The target is the CRISPR system Cms protein Csm2 from Coriobacteriia.

Target sequence: MAKKLVHMKLDDNLVLDEMNYADSAEKVMRRLSSERNKNNEAFCGLTTTKLRRLYSLVMNIYTKVGTLDDFEEHRTDLQYLKVKMAYEAGRDDSVKAFLSKTGLRELIGRIESYDQFILYCRYAESLVAYFKFYGGKE

Starting nanobody binder, numbered sequentially along the chain: QVQLVESGGGLVQPGRSLRLSCAASGYILELTYVAWYRQAPGKQRELVASINIFGDTNYADSVKGRFTISRDNGKNTVYLQMNSLKPEDTAVYYCNVDFGEYWGQGTQVTVSS

Predicted structure:
């Protein structure tokens, strides 16, 4: 029997799977690189420092999970990650817009398995790569 | 097509140092989270150290202050400098990229008198 692809769907415009997660990240980041906010800034005004902070929140959970056996013990950490992301969005309009347009916060609520968590991590990492590729500010 | 090759393991006395290398081909280590894991006989594989795209590092509590992970992007290689080795550090050490997708074959580290 063919193995089904791991996937997550946020809405009709953001469906991630093992084959497309990097393409999805590129599409989002290419669009954000061309759009401008009220201050004429690309990427919702997000900087490398702010992206590094968001990425570190995700990777801190990954370092705790480690393996499949540990994932179920860390489900509450995913809820707390969602809260941490909401806190960062509440204190910084650039972060709020970026999280909303990338779905990085809302996708956390769609994680039900270890393999979906890994897919989420790959998506987050791809966003970082395309931020650099499309000229995100240092 | 992705290959990770660990090297630098061996048999050493307690208190000595080793430097492990993970050289990659078919994959750019600068563009990914890279981790060192270890597995002792009869135990689960455990995270030892990691380095992310931004160069931020993380360490298991048991190795903090003794081990240092670093990256040489020009050589597409990640290192694990292991100082003040203890018998408890005896294990096969593996490097890993892409969140568990690609693993090297491992290099044995044995710390014994």
């Amino acid at each position: 029997m063919a193995k089904k692809l791991v996937h997550m769907k946020l809405d009709d415009n953001l469906v991630l799977d093992e084959m497309n997660y990097a393409d999805s990240a590129e599409k989002v980041m290419r669009r954000l690189s061309s759009e401008r906010n009220k201050n004429n800034e690309a990427f919702c005004g997000l900087t490398t420092t702010k992206l590094r902070r968001l990425y570190s929140l995700v990777m801190n959970i990954y370092t705790k999970v480690g393996t499949l056996d540990d994932f179920e013990e860390h489900r509450t950490d995913l809820q707390y990650l969602k809260v941490k992301m909401a806190y960062e969005a509440g204190r910084d309009d650039s972060v709020k817009a970026f999280l909303s347009k990338t779905g990085l916060r809302e996708l956390i609520g769609r994680i039900e398995s270890y393999d979906q968590f890994i897919l989420y991590c790959r998506y987050a990492e791809s966003l970082v790569a395309y931020f650099k590729f499309y000229g995100g500010k240092e | 097509q992705v290959q990770l090759v660990e090297s630098g393991g061996g048999l050493v006395q307690p208190g000595r140092s080793l430097r492990l290398s993970c050289a990659a081909s078919g994959y750019i280590l600068e563009l990914t989270y890279v981790a060192w894991y270890r597995q002792a006989p009869g135990k689960q594989r455990e995270l030892v150290a990691s380095i992310n795209i931004f160069g931020d590092t993380n360490y298991a509590d048991s190795v903090k202050g003794r081990f240092t992970i670093s990256r040489d992007n020009g050589k597409n290689t990640v290192y694990l400098q292991m100082n003040s080795l203890k018998p408890e550090d005896t294990a096969v050490y593996y490097c890993n990229v892409d969140f568990g997708e690609y693993w090297g074959q491992g290099t044995q580290v044995t710390v014994s008198s």

Every structure and every effect on binding described here is computed rather than measured.

The first design takes the starting nanobody as its template and makes two mutations in CDR1, Leu31→Val and Tyr33→Lys. Leu31 only grazes the target's Glu125, while Tyr33 packs against the target's Met59, Tyr62 and Thr63 and hydrogen bonds to Glu125 through its backbone. The model predicts a looser binder than the template. Val31 still grazes Glu125, and Lys33 keeps every contact of the tyrosine except Thr63. The binder's Ile53 gains contact with the target's Ala129. Both mutations may cost some packing, but their effects cannot be separated, and neither is kept.

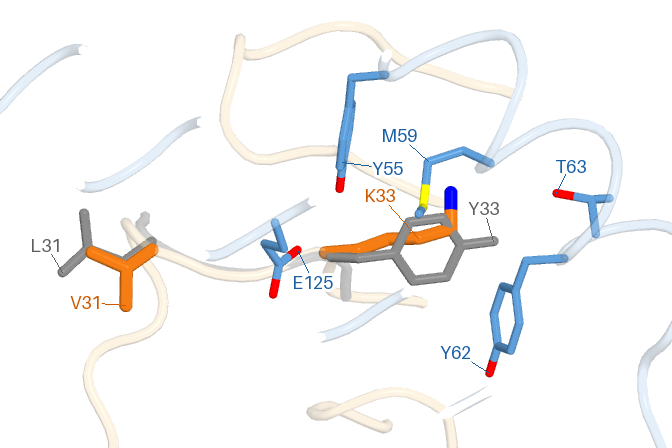
Tyr33→Lys and Leu31→Val, with old side chains in gray, new ones in orange, and the target's Tyr55, Met59, Tyr62, Thr63 and Glu125 in blue. In every panel, a dashed line is a polar contact in that particular model; only those that persist from model to model count as bonds in the text.

The next design makes Asn52→Trp in CDR2, where the asparagine packs against the target's Tyr55. With tryptophan in place, the binder is predicted to underperform the template. The pose shifts, and Trp52 lies against Met59 and Thr63 instead. The bulky ring seemingly cannot be accommodated among these neighbors without moving the binder. The template is unchanged.

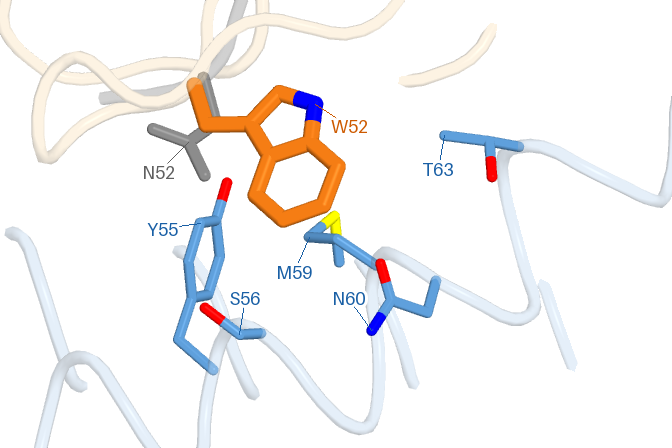
Asn52→Trp with the target's Tyr55, Ser56, Met59, Asn60 and Thr63.

Asp56→Glu in CDR2 is then paired with Phe99→Leu in CDR3. Asp56 forms a salt bridge with the target's Arg52, and Phe99 nestles among the target's Met59, Tyr62, Ile118, Cys121, Arg122 and Glu125. The predicted hold on the target loosens greatly, and the model finds no reliable placement for the binder. Leucine may fill the phenylalanine's site poorly, or the longer glutamate may misalign the salt bridge. Either could be responsible, and both are discarded.

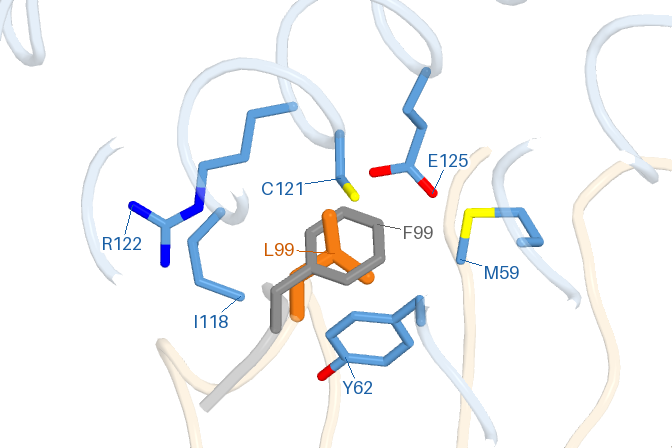
Phe99→Leu with the target's Met59, Tyr62, Ile118, Cys121, Arg122 and Glu125.

Phe54→Leu alters a CDR2 residue that packs against the target's Thr48, Leu51, Arg52, Tyr55 and Val128. According to the model, the mutation severely weakens the interface. No trustworthy bound arrangement emerges. Leucine is also hydrophobic, so the site probably needs the size and flat face of an aromatic ring as well. Phe54 stays.

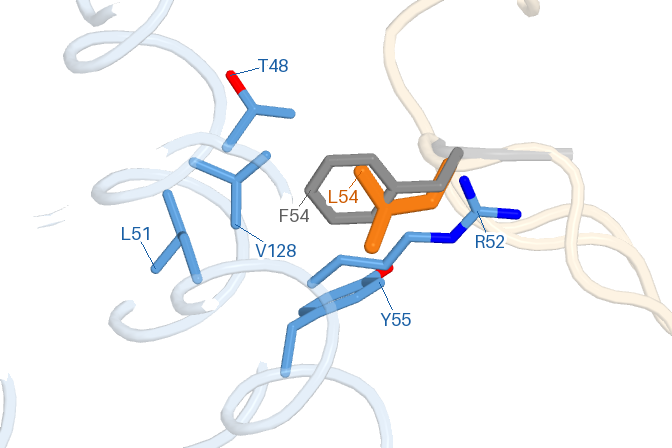
Phe54→Leu, laid onto the template's pose, with the target's Thr48, Leu51, Arg52, Tyr55 and Val128.

Asn58→Ile changes a CDR2 residue that merely brushes the target's Thr63. This design is expected to grip the target about as well as the template. Ile58 does pack against Thr63, but a small contact at the edge of an interface probably adds little. The mutation is not carried forward.

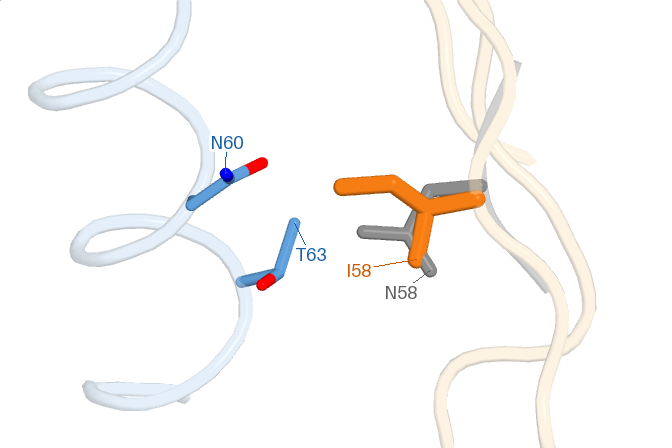
Asn58→Ile with the target's Asn60 and Thr63.

Leu31→Lys puts a positive charge where the binder's leucine grazes the target's Glu125. The resulting binder is predicted to be looser than the template. Lys31 makes no lasting contact with the target, so no salt bridge repays the loss of leucine. Leucine's hydrophobic bulk may help support CDR1, and it is retained.

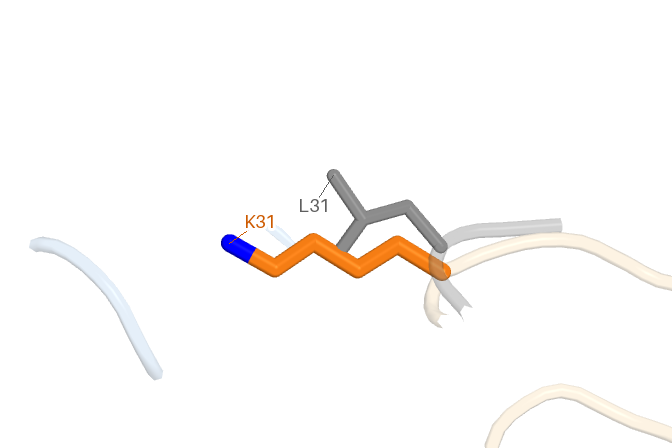
Leu31→Lys, with no target residue near enough to be drawn.

Ile53→Val removes one carbon from a CDR2 side chain that packs against the target's Glu125 and Val128. With valine, the binder is predicted to outperform the template. Val53 keeps Glu125 and now packs against Tyr55 in place of Val128. Valine preserves the branched, hydrophobic character of isoleucine, and its smaller size may let the loop settle more comfortably beside the neighboring Phe54. This design becomes the template.

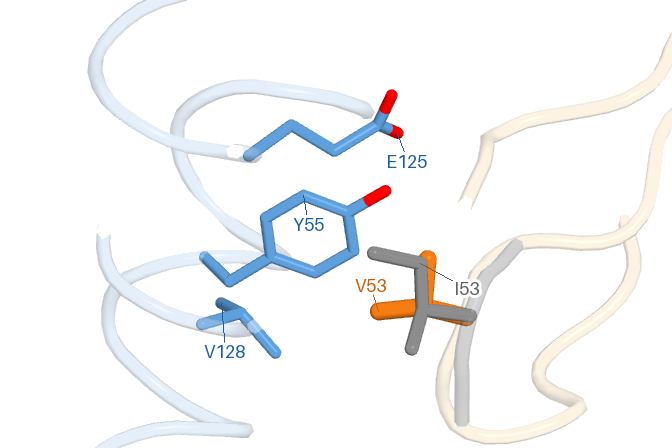
Ile53→Val with the target's Tyr55, Glu125 and Val128.

Leu31→Gly removes the side chain from the CDR1 position that lightly touches the target's Glu125. In the model, the hold on the target loosens. Gly31 remains marginally in touch with Glu125, but hydrogen bonds disappear elsewhere, from the binder's Thr32 to Glu125 and from its Asp56 to the target's Ser56. Glycine makes a backbone more flexible, so the result fits the idea that leucine steadies the loop. Leu31 remains.

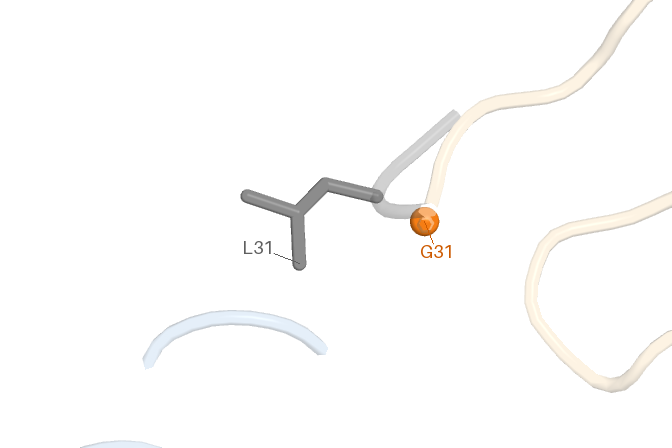
Leu31→Gly, with no target residue within drawing range.

Tyr33→Arg replaces the CDR1 ring that rests on the target's Met59, Tyr62 and Thr63, at the position whose backbone bonds to Glu125. The model indicates that the interface stays about as strong as before. Arg33 keeps Tyr62 and the backbone bond while giving up Met59 and Thr63. The binder also loses the packing of framework residue Leu47 on Thr63 and the bond from Asp56 to the target's Ser56. The contacts do not explain why these losses cost so little, though a long, flat-tipped arginine can partly stand in for a ring. The template keeps its tyrosine.

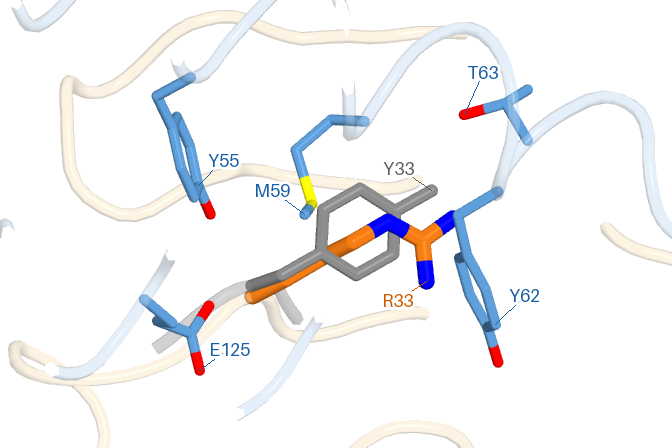
Tyr33→Arg with the target's Tyr55, Met59, Tyr62, Thr63 and Glu125.

Another design combines Phe54→His with Asn96→Asp. Phe54 sits against the target's Thr48, Leu51, Arg52, Tyr55 and Val128, whereas Asn96 in CDR3 hardly reaches the target's Tyr62. This binder is predicted to grip far worse, and the model cannot position it with confidence. Histidine is aromatic but smaller and more polar than phenylalanine, which may suit this largely nonpolar site poorly. The new charge at position 96 could also contribute. Neither mutation is adopted.

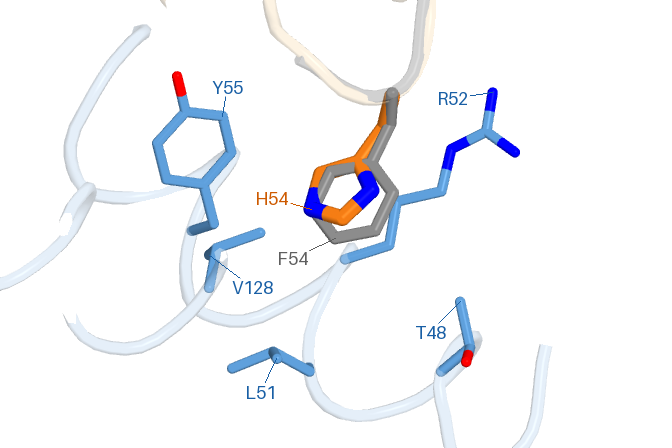
Phe54→His, laid onto the template's pose, with the target's Thr48, Leu51, Arg52, Tyr55 and Val128.

Thr32→Gln and Gly100→Leu enlarge one residue in CDR1 and one in CDR3. Thr32 hydrogen bonds to the target's Glu125, and Gly100 just skims the target's Tyr62. The prediction is a much looser binder than the template. Gln32 loses the hydrogen bond, and Leu100 makes only glancing contact with Tyr62 and Tyr114. The binder's Leu47 also leaves Thr63, and its Asp56 no longer bonds to the target's Ser56. Glutamine may be too long for threonine's job, and leucine may disturb a loop shape that needs glycine. The blame cannot be divided, and both are dropped.

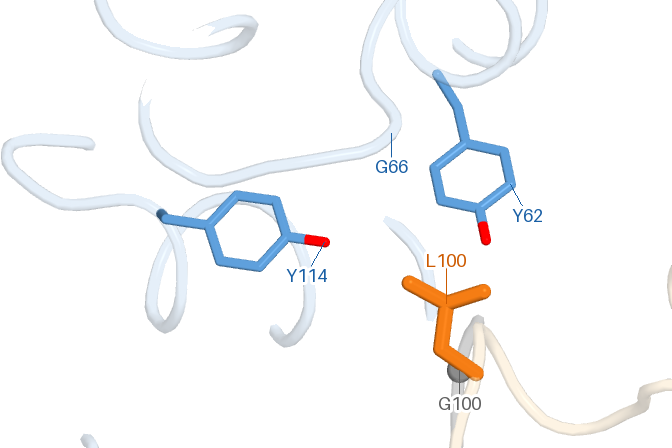
Gly100→Leu with the target's Tyr62, Gly66 and Tyr114.

Phe54→Asp places a short acid where the binder's ring meets the target's Thr48, Leu51, Arg52, Tyr55 and Val128. With aspartate, the binder is computed to underperform the template by a wide margin. Again, no dependable pose is found. Any attraction to Arg52 is apparently outweighed by lost packing and the cost of putting a charge beside Leu51 and Val128. Together with the leucine and histidine designs, this points to a need for a large nonpolar ring, and Phe54 is kept.

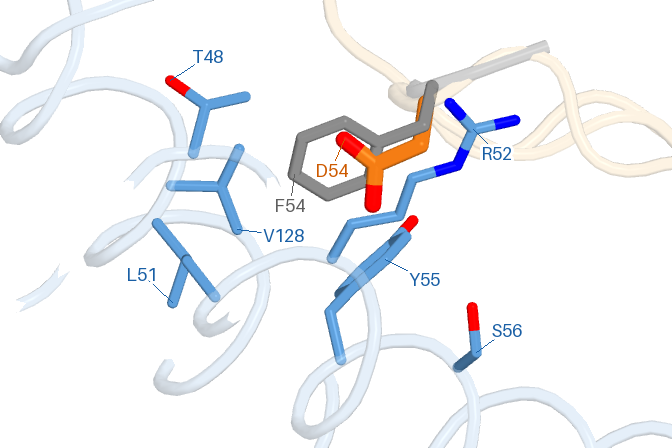
Phe54→Asp, laid onto the template's pose, with the target's Thr48, Leu51, Arg52, Tyr55, Ser56 and Val128.

Asp98→Asn neutralizes a CDR3 residue that engages the target's Arg122 through a salt bridge and a backbone hydrogen bond. The predicted hold on the target tightens. Asn98 keeps the backbone bond, packs against Arg122 and hydrogen bonds to the target's Tyr21, while the binder's Phe99 gains its own backbone bond to Arg122. The binder gives up the salt bridges to Arg122 from both Asp98 and Glu101, along with Tyr33's packing on Thr63 and Asp56's bond to the target's Ser56. Exposed salt bridges are often worth little because charges must shed water to pair, and well-placed neutral hydrogen bonds seem to serve better here. This design becomes the template.

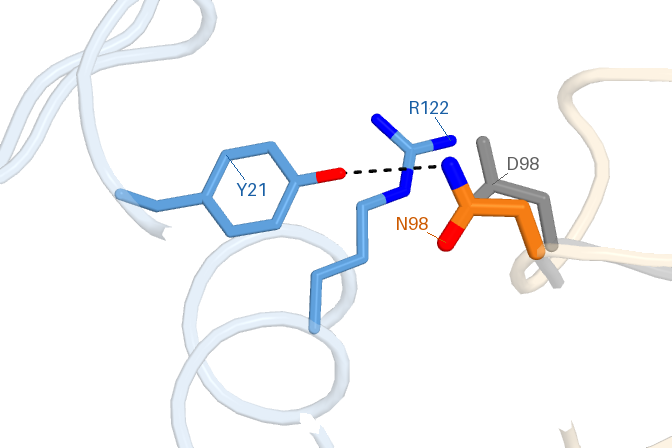
Asp98→Asn with the target's Tyr21 and Arg122.

Tyr33→Arg and Asn52→Trp are now made together. In the template, Tyr33 packs against the target's Met59 and Tyr62 and bonds to Glu125 through its backbone, and Asn52 lies against Tyr55. The model predicts that the pair strengthens the interface. Arg33 preserves the tyrosine's contacts, and Trp52 spreads across the target's Tyr55, Ser56, Met59 and Asn60. The binder's Leu31 gains packing on Ala129, while its Tyr37 loses a hydrogen bond to Tyr62 and its Leu47 and Asn58 come away from Thr63.

Separately, the arginine made little predicted difference and the tryptophan did harm. A flexible arginine may leave room for the tryptophan that a rigid tyrosine denies it. However, Trp52 was first tried without Val53 or Asn98, so these may matter too. Both mutations enter the template.

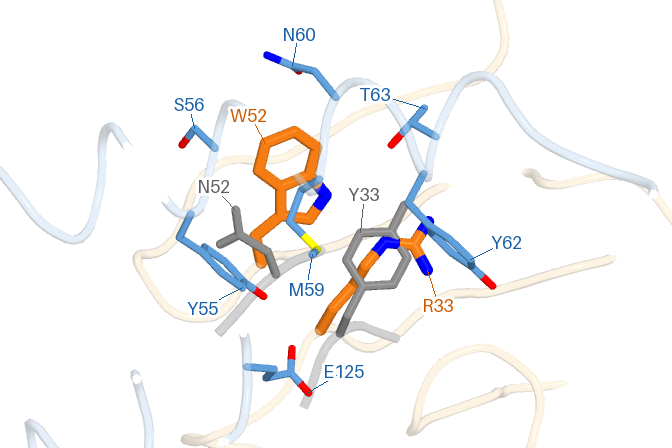
Tyr33→Arg and Asn52→Trp with the target's Tyr55, Ser56, Met59, Asn60, Tyr62, Thr63 and Glu125.

Glu101→Arg reverses the charge of a CDR3 residue that now only brushes the target's Tyr21 and Arg122. This binder is expected to grip about as well as the template. Arg101 packs against Arg122, bringing like charges close, and the binder's Asn98 gains a hydrogen bond to Arg122. The new contacts may offset the repulsion, or the position may simply matter little. The template is unchanged.

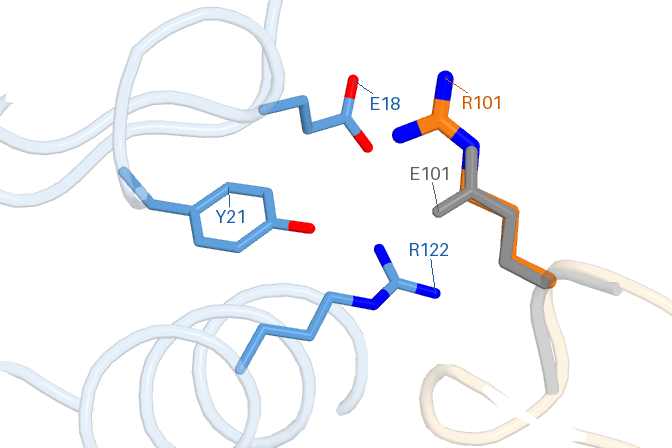
Glu101→Arg with the target's Glu18, Tyr21 and Arg122.

Glu101→Thr puts a small, neutral side chain at the same position, on the fringe of the target's Tyr21 and Arg122. The model places this binder on a par with the template. Thr101 hydrogen bonds to Arg122, while the binder's Phe99 loses contact with Ile118. Since acidic, basic and neutral residues fare alike, position 101 probably contributes little in this template. Glu101 stays.

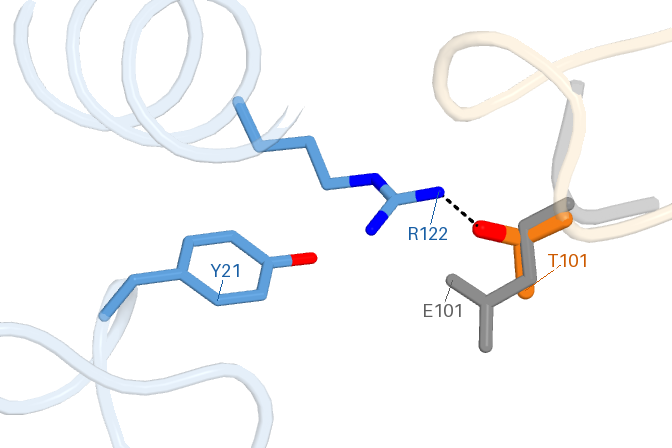
Glu101→Thr with the target's Tyr21 and Arg122.

The best design overall carries Tyr33→Arg, Asn52→Trp, Ile53→Val and Asp98→Asn. It is predicted to bind far better than the starting nanobody, and its interface is modelled with confidence.

Final binder sequence: QVQLVESGGGLVQPGRSLRLSCAASGYILELTRVAWYRQAPGKQRELVASIWVFGDTNYADSVKGRFTISRDNGKNTVYLQMNSLKPEDTAVYYCNVNFGEYWGQGTQVTVSS

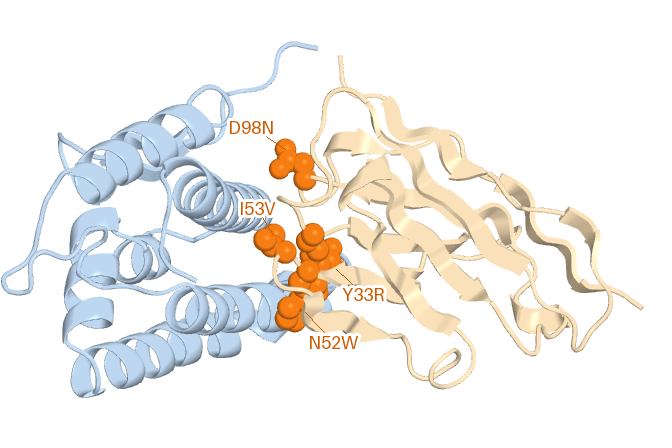
The whole final complex, with the target in pale blue, the binder in pale orange and the side chains that differ from the start as orange spheres.

On this helical face of Csm2, the predictions favor a binder anchored by two phenylalanines. Phe54 fills the site formed by the target's Thr48, Leu51, Arg52, Tyr55 and Val128, and Phe99 lies among Met59, Tyr62, Ile118, Cys121, Arg122 and Glu125. The evidence is firmer for Phe54, since Phe99 is replaced only alongside another mutation. Position 53 does best with the compact valine, which in the final model touches Tyr55, Glu125 and Val128. A broad tryptophan at 52 covers the target's Tyr55, Ser56, Met59 and Asn60, but is favored only in the company of Arg33, Val53 and Asn98.

Around these anchors, the predictions favor a neutral amide at 98 facing the target's Tyr21 and Arg122, and leucine at 31, which ends up against Ala129 and Lys132. They also support keeping the bonds from Thr32 and the backbone of residue 33 to the target's Glu125, and the salt bridge from Asp56 to the target's Arg52. Positions 58 and 101 tolerate the substitutions tried without predicted gain. The changes to avoid are smaller or more polar residues at 54, glycine or lysine at 31, tryptophan at 52 without its supporting neighbors, and enlarging positions 32 and 100 together.